# A nanobody against a DUF3168 domain-containing protein: what the side chains do at the interface

The target is a DUF3168 domain-containing protein from Microbacteriaceae, and the binder is a nanobody. Residues are numbered sequentially along each chain as shown.

Target: MPGVELASVDELVYGFLSARVPVPVRTVVPASRPASFVRAWRTGGTTLNRVLDEPIVTVQAWASTAAEAEEIARLCHFAFLNEYTAMPLVRGVETVAGPYSDPDPDSQSPRYSLSVRMRVRAG

Starting nanobody: QVQLVESGGGLVQAGDSLRLSCAASGRPTYPFYYGWFRQAPGKERERVASIFVYTDSKDYADSVKGRFTISRDNAKRTLYLQMNTLKPEDTAVYYCAAFDVLNIQYWGQGTQVTVSS

Nothing here was measured in a lab: the structures are computed models, and each effect was called from a structure prediction model's own score for the interface.

## CDR2 and CDR3 over E68, R74 and F78

Step 1 made two mutations in the starting design, F52->W in CDR2 and N103->G in CDR3. Probably, F52->W + N103->G leaves the binder holding the target far less tightly, as predicted, so the starting design remained the baseline. F52 had rested against the target's E68, and N103 against the target's R74 and F78. The model gave no reliable placement for the double mutant, so its contacts cannot be read. The larger tryptophan may not have fitted beside E68, but the pair does not show which mutation did the harm.

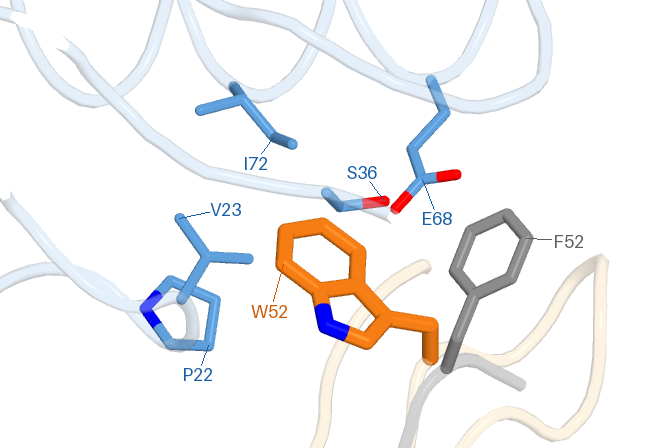
F52->W in close-up, old side chain gray, new one orange and target residues blue (P22, V23, S36, E68 and I72), with the variant laid onto the earlier design's pose. In every panel, a dashed line is a polar contact in that particular model; the discussion ignores those that don't recur across predictions.

## CDR1 over E68, E71 and L75

Step 2 paired F32->G with Y33->F, neighbors in CDR1. For the binder carrying F32->G + Y33->F, the predicted association with the target is strongly disfavored relative to the baseline, which stayed in place. F32 had lain against the target's E71 and L75; glycine kept only a marginal touch on E71. Y33 had contacted P22, V23 and E68 and hydrogen-bonded to E68. Phenylalanine kept those contacts and added E71 and I72, but it has no hydroxyl, so the hydrogen bond went. The likely cost is the lost ring at 32, the lost hydroxyl at 33, or both.

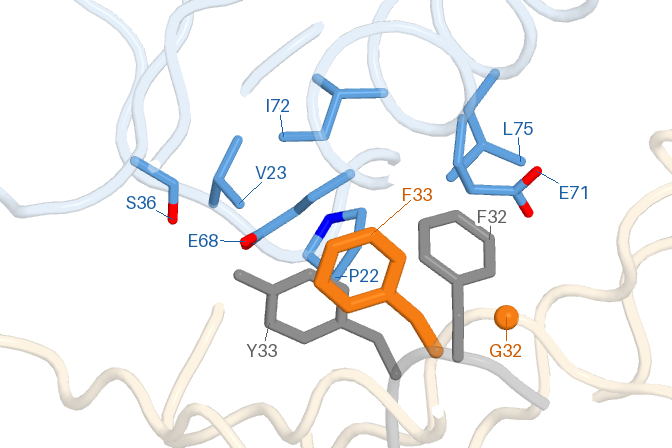
Y33->F and F32->G in close-up, with target residues P22, V23, S36, E68, E71, I72 and L75.

Step 3 was a single mutation, Y30->G, also in CDR1. The effect of Y30->G on binding was favorable by prediction, and this design became the new baseline. Neither the tyrosine nor the glycine had a steady contact with the target. The one recorded gain was elsewhere, where the binder's framework residue E44 came to rest against the target's G15. The contacts therefore say little about why the change helped.

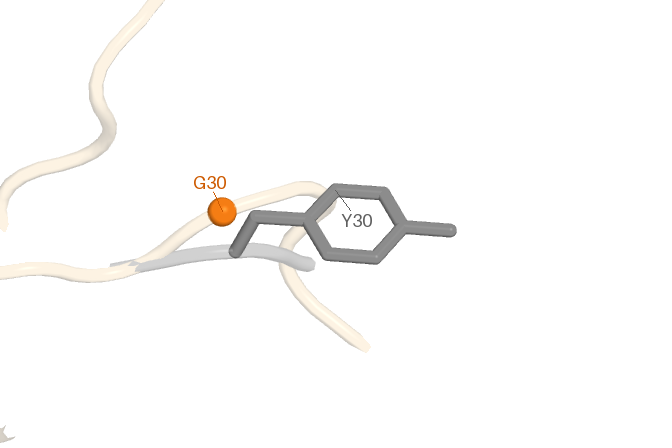
Y30->G in close-up, where no target residue is close enough to be drawn.

Step 4 tested F32->L on its own in the new baseline. Probably, F32->L leaves the binder gripping the target far less tightly, according to the model, and the baseline did not change. In this baseline F32 lay against the target's E71. With leucine the model could not settle on a trustworthy pose. Leucine is greasy but not aromatic, so the flat ring itself may matter here.

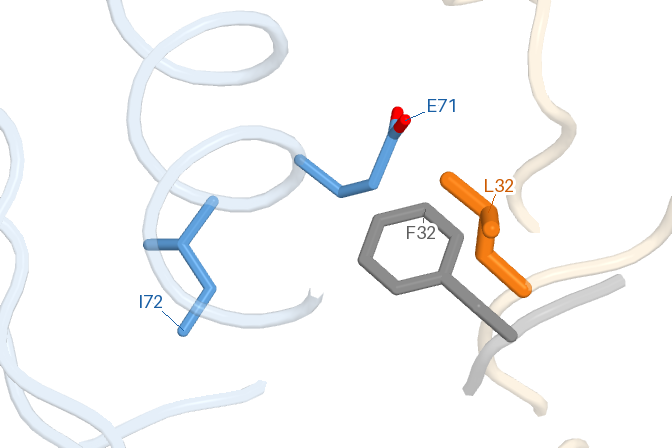
F32->L in close-up, with target residues E71 and I72.

## CDR2 and CDR3 at S57 and N103

Step 5 combined S57->R in CDR2 with N103->G in CDR3. For the binder carrying S57->R + N103->G, association with the target is predicted to be favored over the baseline, and the pair was carried forward. S57 had made no steady contact. R57 lay against the target's A35, hydrogen-bonded to S36 and formed a salt bridge with E68. N103 gave up its contact with F78, leaving glycine only grazing R74, L75 and F78, while the binder's I104 took up contact with F78. The opposite charges of R57 and E68 offer a plausible reason for the gain, though the two mutations were not separated.

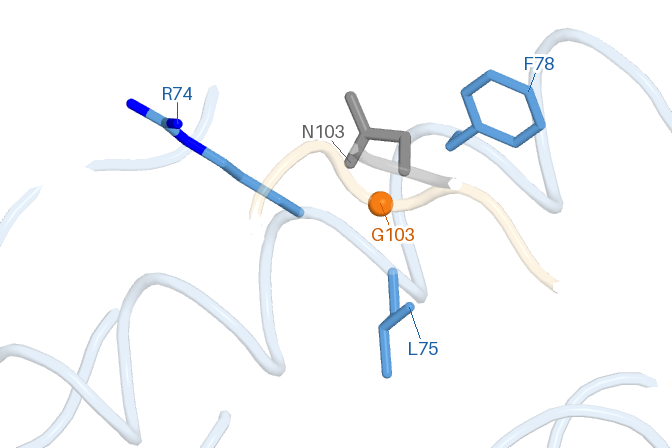
N103->G in close-up, with target residues R74, L75 and F78.

## CDR1 at P31, Y33 and F32

Step 6 changed P31->I and Y33->D, both in CDR1. The effect of P31->I + Y33->D on binding was strongly detrimental in the model's estimate, and the baseline was kept. P31 had no steady contact to lose. Y33 contacted P22, V23 and E68 and hydrogen-bonded to E68. No dependable pose came back for the variant. Aspartate would put a negative charge where the tyrosine had met the negative E68, a likely source of trouble, although P31->I was changed at the same time.

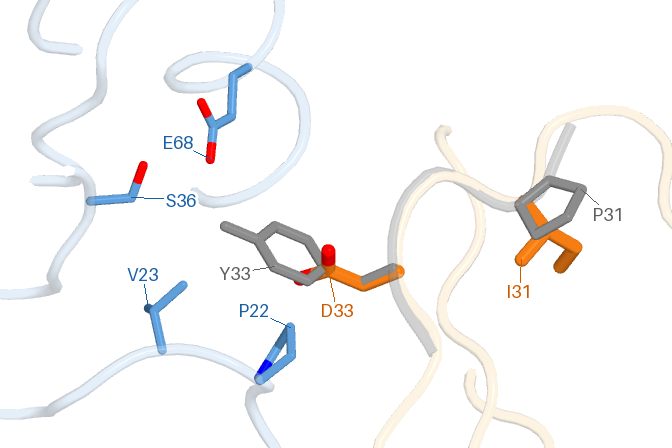
Y33->D and P31->I in close-up, with target residues P22, V23, S36 and E68 and the variant laid onto the earlier design's pose.

Step 7 returned to F32->L, now in the baseline carrying R57 and G103. Probably, F32->L leaves the binder holding the target far less tightly here too, by prediction, so the baseline stood. F32 now contacted the target's E71, I72 and L75. Leucine kept E71 and L75 but lost I72, and the neighboring Y33 lost its packing against E68. New contacts from F37 to R20 and from E44 to G15 did not make up for this. As in step 4, the missing aromatic ring is the simplest explanation.

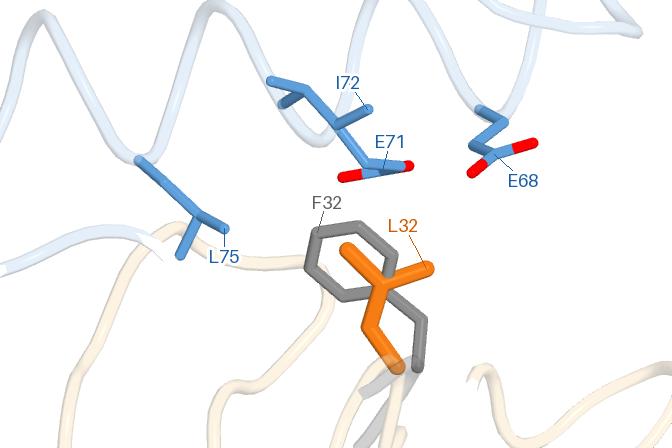
F32->L in close-up, with target residues E68, E71, I72 and L75.

## CDR2 at Y54 and CDR3 at Q105

Step 8 joined Y54->F in CDR2 to Q105->R in CDR3. For the binder carrying Y54->F + Q105->R, the predicted association with the target is on par with the baseline, which was retained. Y54 had only grazed E71, and F54 had no steady contact. Q105 had lightly touched R20, A79 and E83. R105 did much more: it lay against R20 and A79, hydrogen-bonded to the backbone of L75 and formed a salt bridge with E83. It also brought its positive charge close to that of R20, which may have offset the gains.

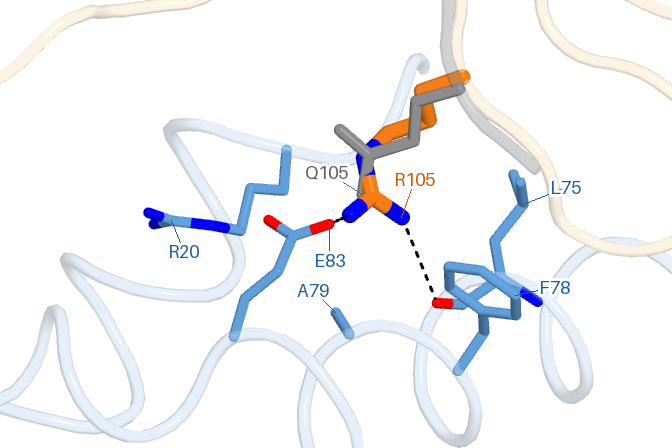
Q105->R in close-up, with target residues R20, L75, F78, A79 and E83.

Step 9 tried Y54->S alone. The effect of Y54->S on binding was neutral, as far as the model can tell, and the baseline was unchanged. The tyrosine's light touch on E71 disappeared and nothing replaced it. So slight a contact probably contributed little.

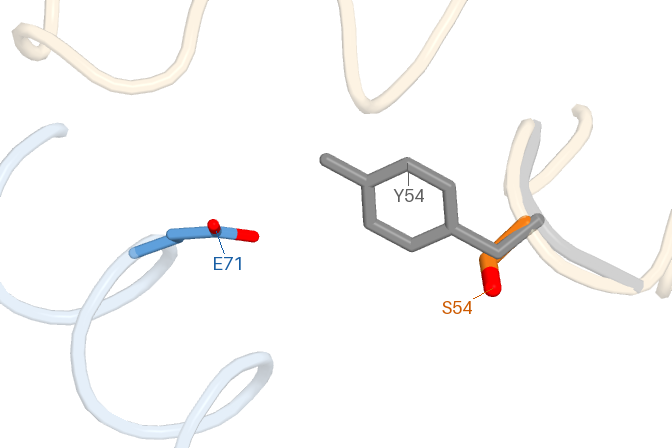
Y54->S in close-up, with target residue E71.

Step 10 tried Q105->M alone. Probably, Q105->M leaves the binder binding the target less tightly, in the model's view, and it was not carried forward. M105 made firmer contact than the glutamine had, reaching R20, L75, F78 and A79, while F37 and W107 of the binder also moved against R20. More contact did not bring a better prediction. One possible reason is that methionine set a greasy side chain against the charged R20.

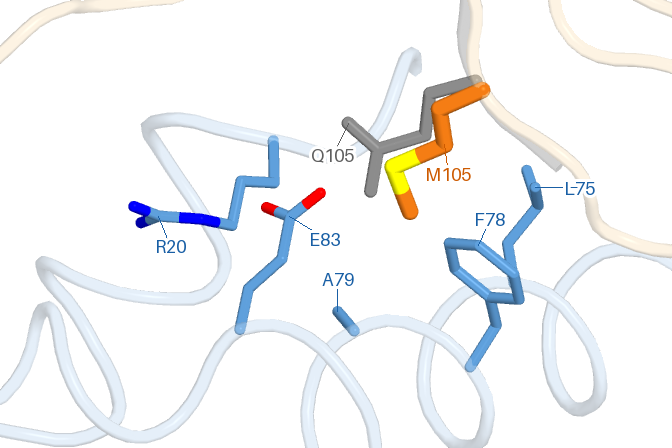
Q105->M in close-up, with target residues R20, L75, F78, A79 and E83.

## CDR3 at F99, D100 and Q105, with P31 of CDR1

Step 11 mutated two adjacent CDR3 residues, F99->M and D100->G. For the binder carrying F99->M + D100->G, association with the target is predicted to be disfavored relative to the baseline, which remained. M99 kept the phenylalanine's contacts with P22 and L75, and position 100 was marginal before and after. The losses lay elsewhere: F32 from I72, D59 from P24 and I104 from F78. Two new hydrogen bonds, from the backbone of L102 to E71 and from Q105 to the backbone of R20, apparently did not compensate.

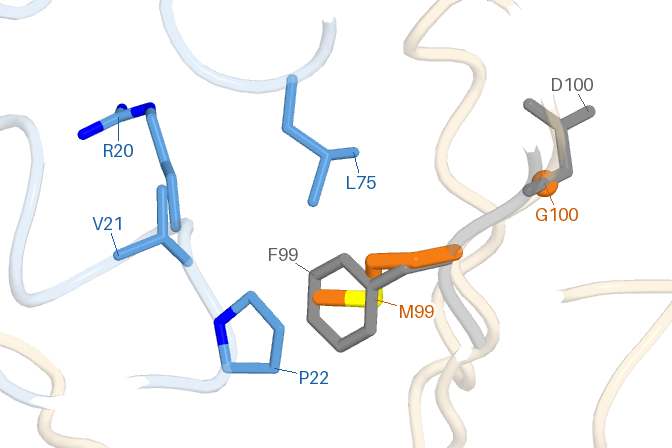
F99->M and D100->G in close-up, with target residues R20, V21, P22 and L75.

Step 12 paired P31->I in CDR1 with Q105->S in CDR3. The effect of P31->I + Q105->S on binding was favorable by prediction, and the design became the new baseline. Position 31 had no steady contact with either residue. S105 dropped the glutamine's light touches on R20, A79 and E83, and F99 gained contact with V21. Little was lost at 105, but the contacts do not clearly account for the improvement or assign it to one mutation.

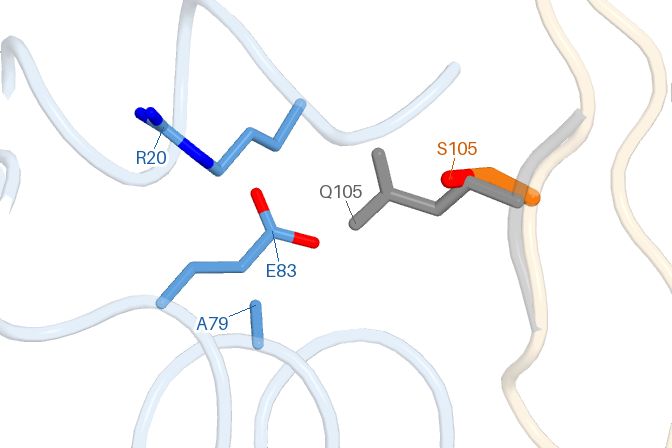
Q105->S in close-up, with target residues R20, A79 and E83.

## Y33, F52 and the CDR3 loop

Step 13 combined Y33->W in CDR1 with G103->K in CDR3. Probably, Y33->W + G103->K leaves the binder holding the target far less tightly, the model suggests, and the baseline stayed. W33 kept contact with P22 and V23 and the hydrogen bond to E68. K103 lost even the glycine's faint touches on R74, L75 and F78. F32 also came away from I72, and the backbone hydrogen bond from V101 to R74 broke. Lysine's positive charge near R74 may have contributed.

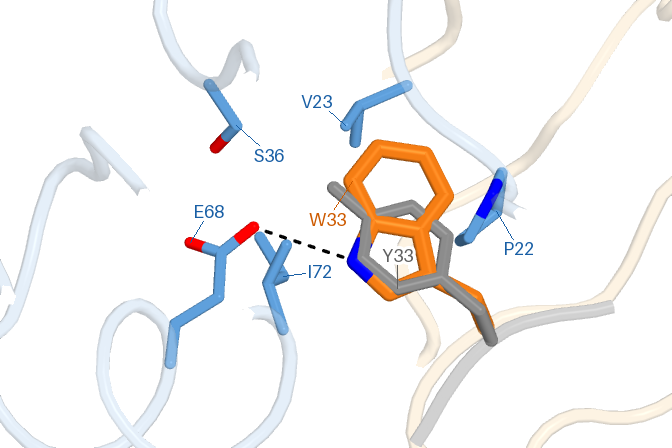
Y33->W in close-up, with target residues P22, V23, S36, E68 and I72.

Step 14 changed V101->D and I104->F, both in CDR3. For the binder carrying V101->D + I104->F, the modelled association with the target is strongly disfavored relative to the baseline, which was kept. V101 had lain against E71 and hydrogen-bonded to R74 through its backbone. D101 instead formed a salt bridge with R74, while F104 only brushed F78, where I104 had packed firmly. The whole binding pose also shifted, so the new salt bridge came at the cost of the old arrangement.

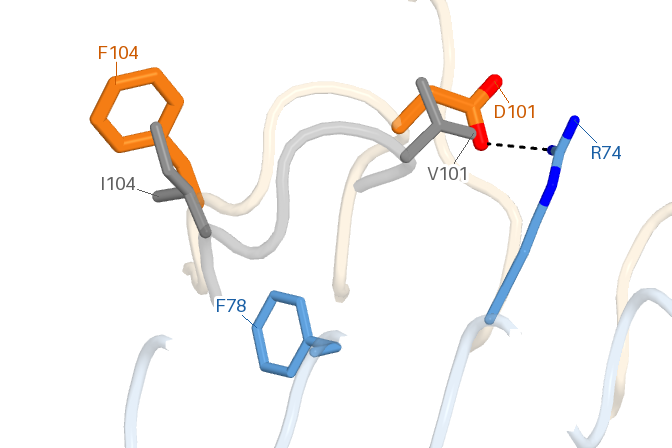
V101->D and I104->F in close-up, with target residues R74 and F78 and the old binder laid onto the new pose.

Step 15 tried F52->Y in CDR2 with V101->T in CDR3. The effect of F52->Y + V101->T on binding was neutral by prediction, and the baseline did not move. Y52 still rested against E68 and T101 against E71, though the backbone hydrogen bond from 101 to R74 was gone. Both replacements are close in size to the originals, which probably explains the small effect.

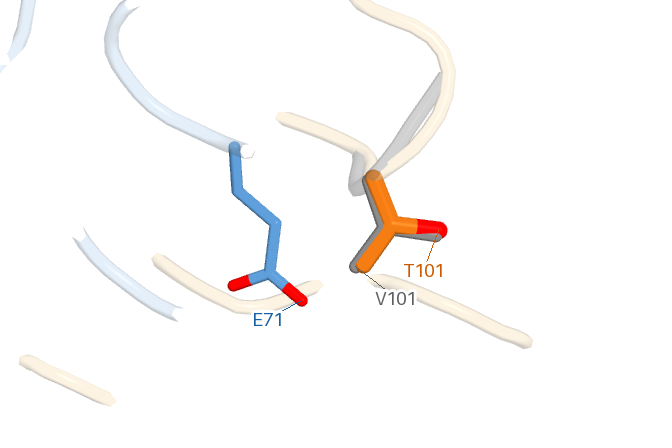
V101->T in close-up, with target residue E71.

Step 16 put F99->W and D100->R together in CDR3. Probably, F99->W + D100->R leaves the binder binding the target far less tightly, as computed, and it was not adopted. F99 had contacted V21, P22 and L75, and D100 had only grazed L75. The model found no pose it could trust. The bulkier tryptophan, the reversed charge at 100, or both may be to blame.

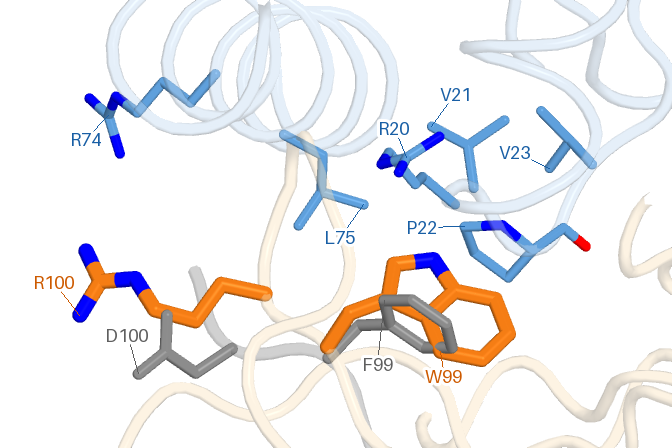
F99->W and D100->R in close-up, with target residues R20, V21, P22, V23, R74 and L75 and the variant laid onto the earlier design's pose.

## The best design overall

The best design was the one from step 12, carrying Y30->G, P31->I, S57->R, N103->G and Q105->S. It is predicted to bind far better than the starting nanobody.

Best design: QVQLVESGGGLVQAGDSLRLSCAASGRPTGIFYYGWFRQAPGKERERVASIFVYTDRKDYADSVKGRFTISRDNAKRTLYLQMNTLKPEDTAVYYCAAFDVLGISYWGQGTQVTVSS

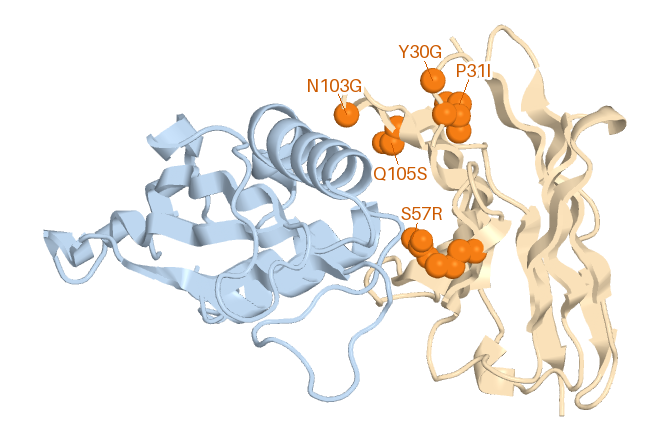
The whole final complex, target pale blue and binder pale orange, with the side chains that differ from the start as orange spheres.

## What this target wants from a binder

The predictions favor an aromatic ring at 32, set against the target's E71, I72 and L75. Leucine failed there twice on its own. They also favor keeping Y33, which contacts P22 and V23 and hydrogen-bonds to E68. Phenylalanine, aspartate and tryptophan all did badly there, though always alongside another mutation.

Position 57 appears to suit arginine, which can pair with the acidic E68, although it was tested only together with N103->G. Position 52 accepted tyrosine in a neutral pair. Tryptophan there fell in a pair with N103->G, a mutation that was later part of a favored pair, so suspicion leans toward the tryptophan.

In CDR3, F99 is best left alone: methionine and tryptophan both lost ground, each with a change at 100. Position 101 tolerated threonine in a neutral pair, while aspartate came with a shifted pose and a much poorer prediction. Position 105 needs no strong contact. Methionine hurt, arginine brought no net gain in its pair, and serine sat in a favored one. Y54 looks free to vary.

F37, R45, R47, S50 and D59 hold the stretch from A19 to P24 in the model, but none was mutated, so their importance is untested.

What to avoid, on these predictions, is losing the ring at 32, placing a negative charge near E68, and judging a mutation by its number of contacts alone.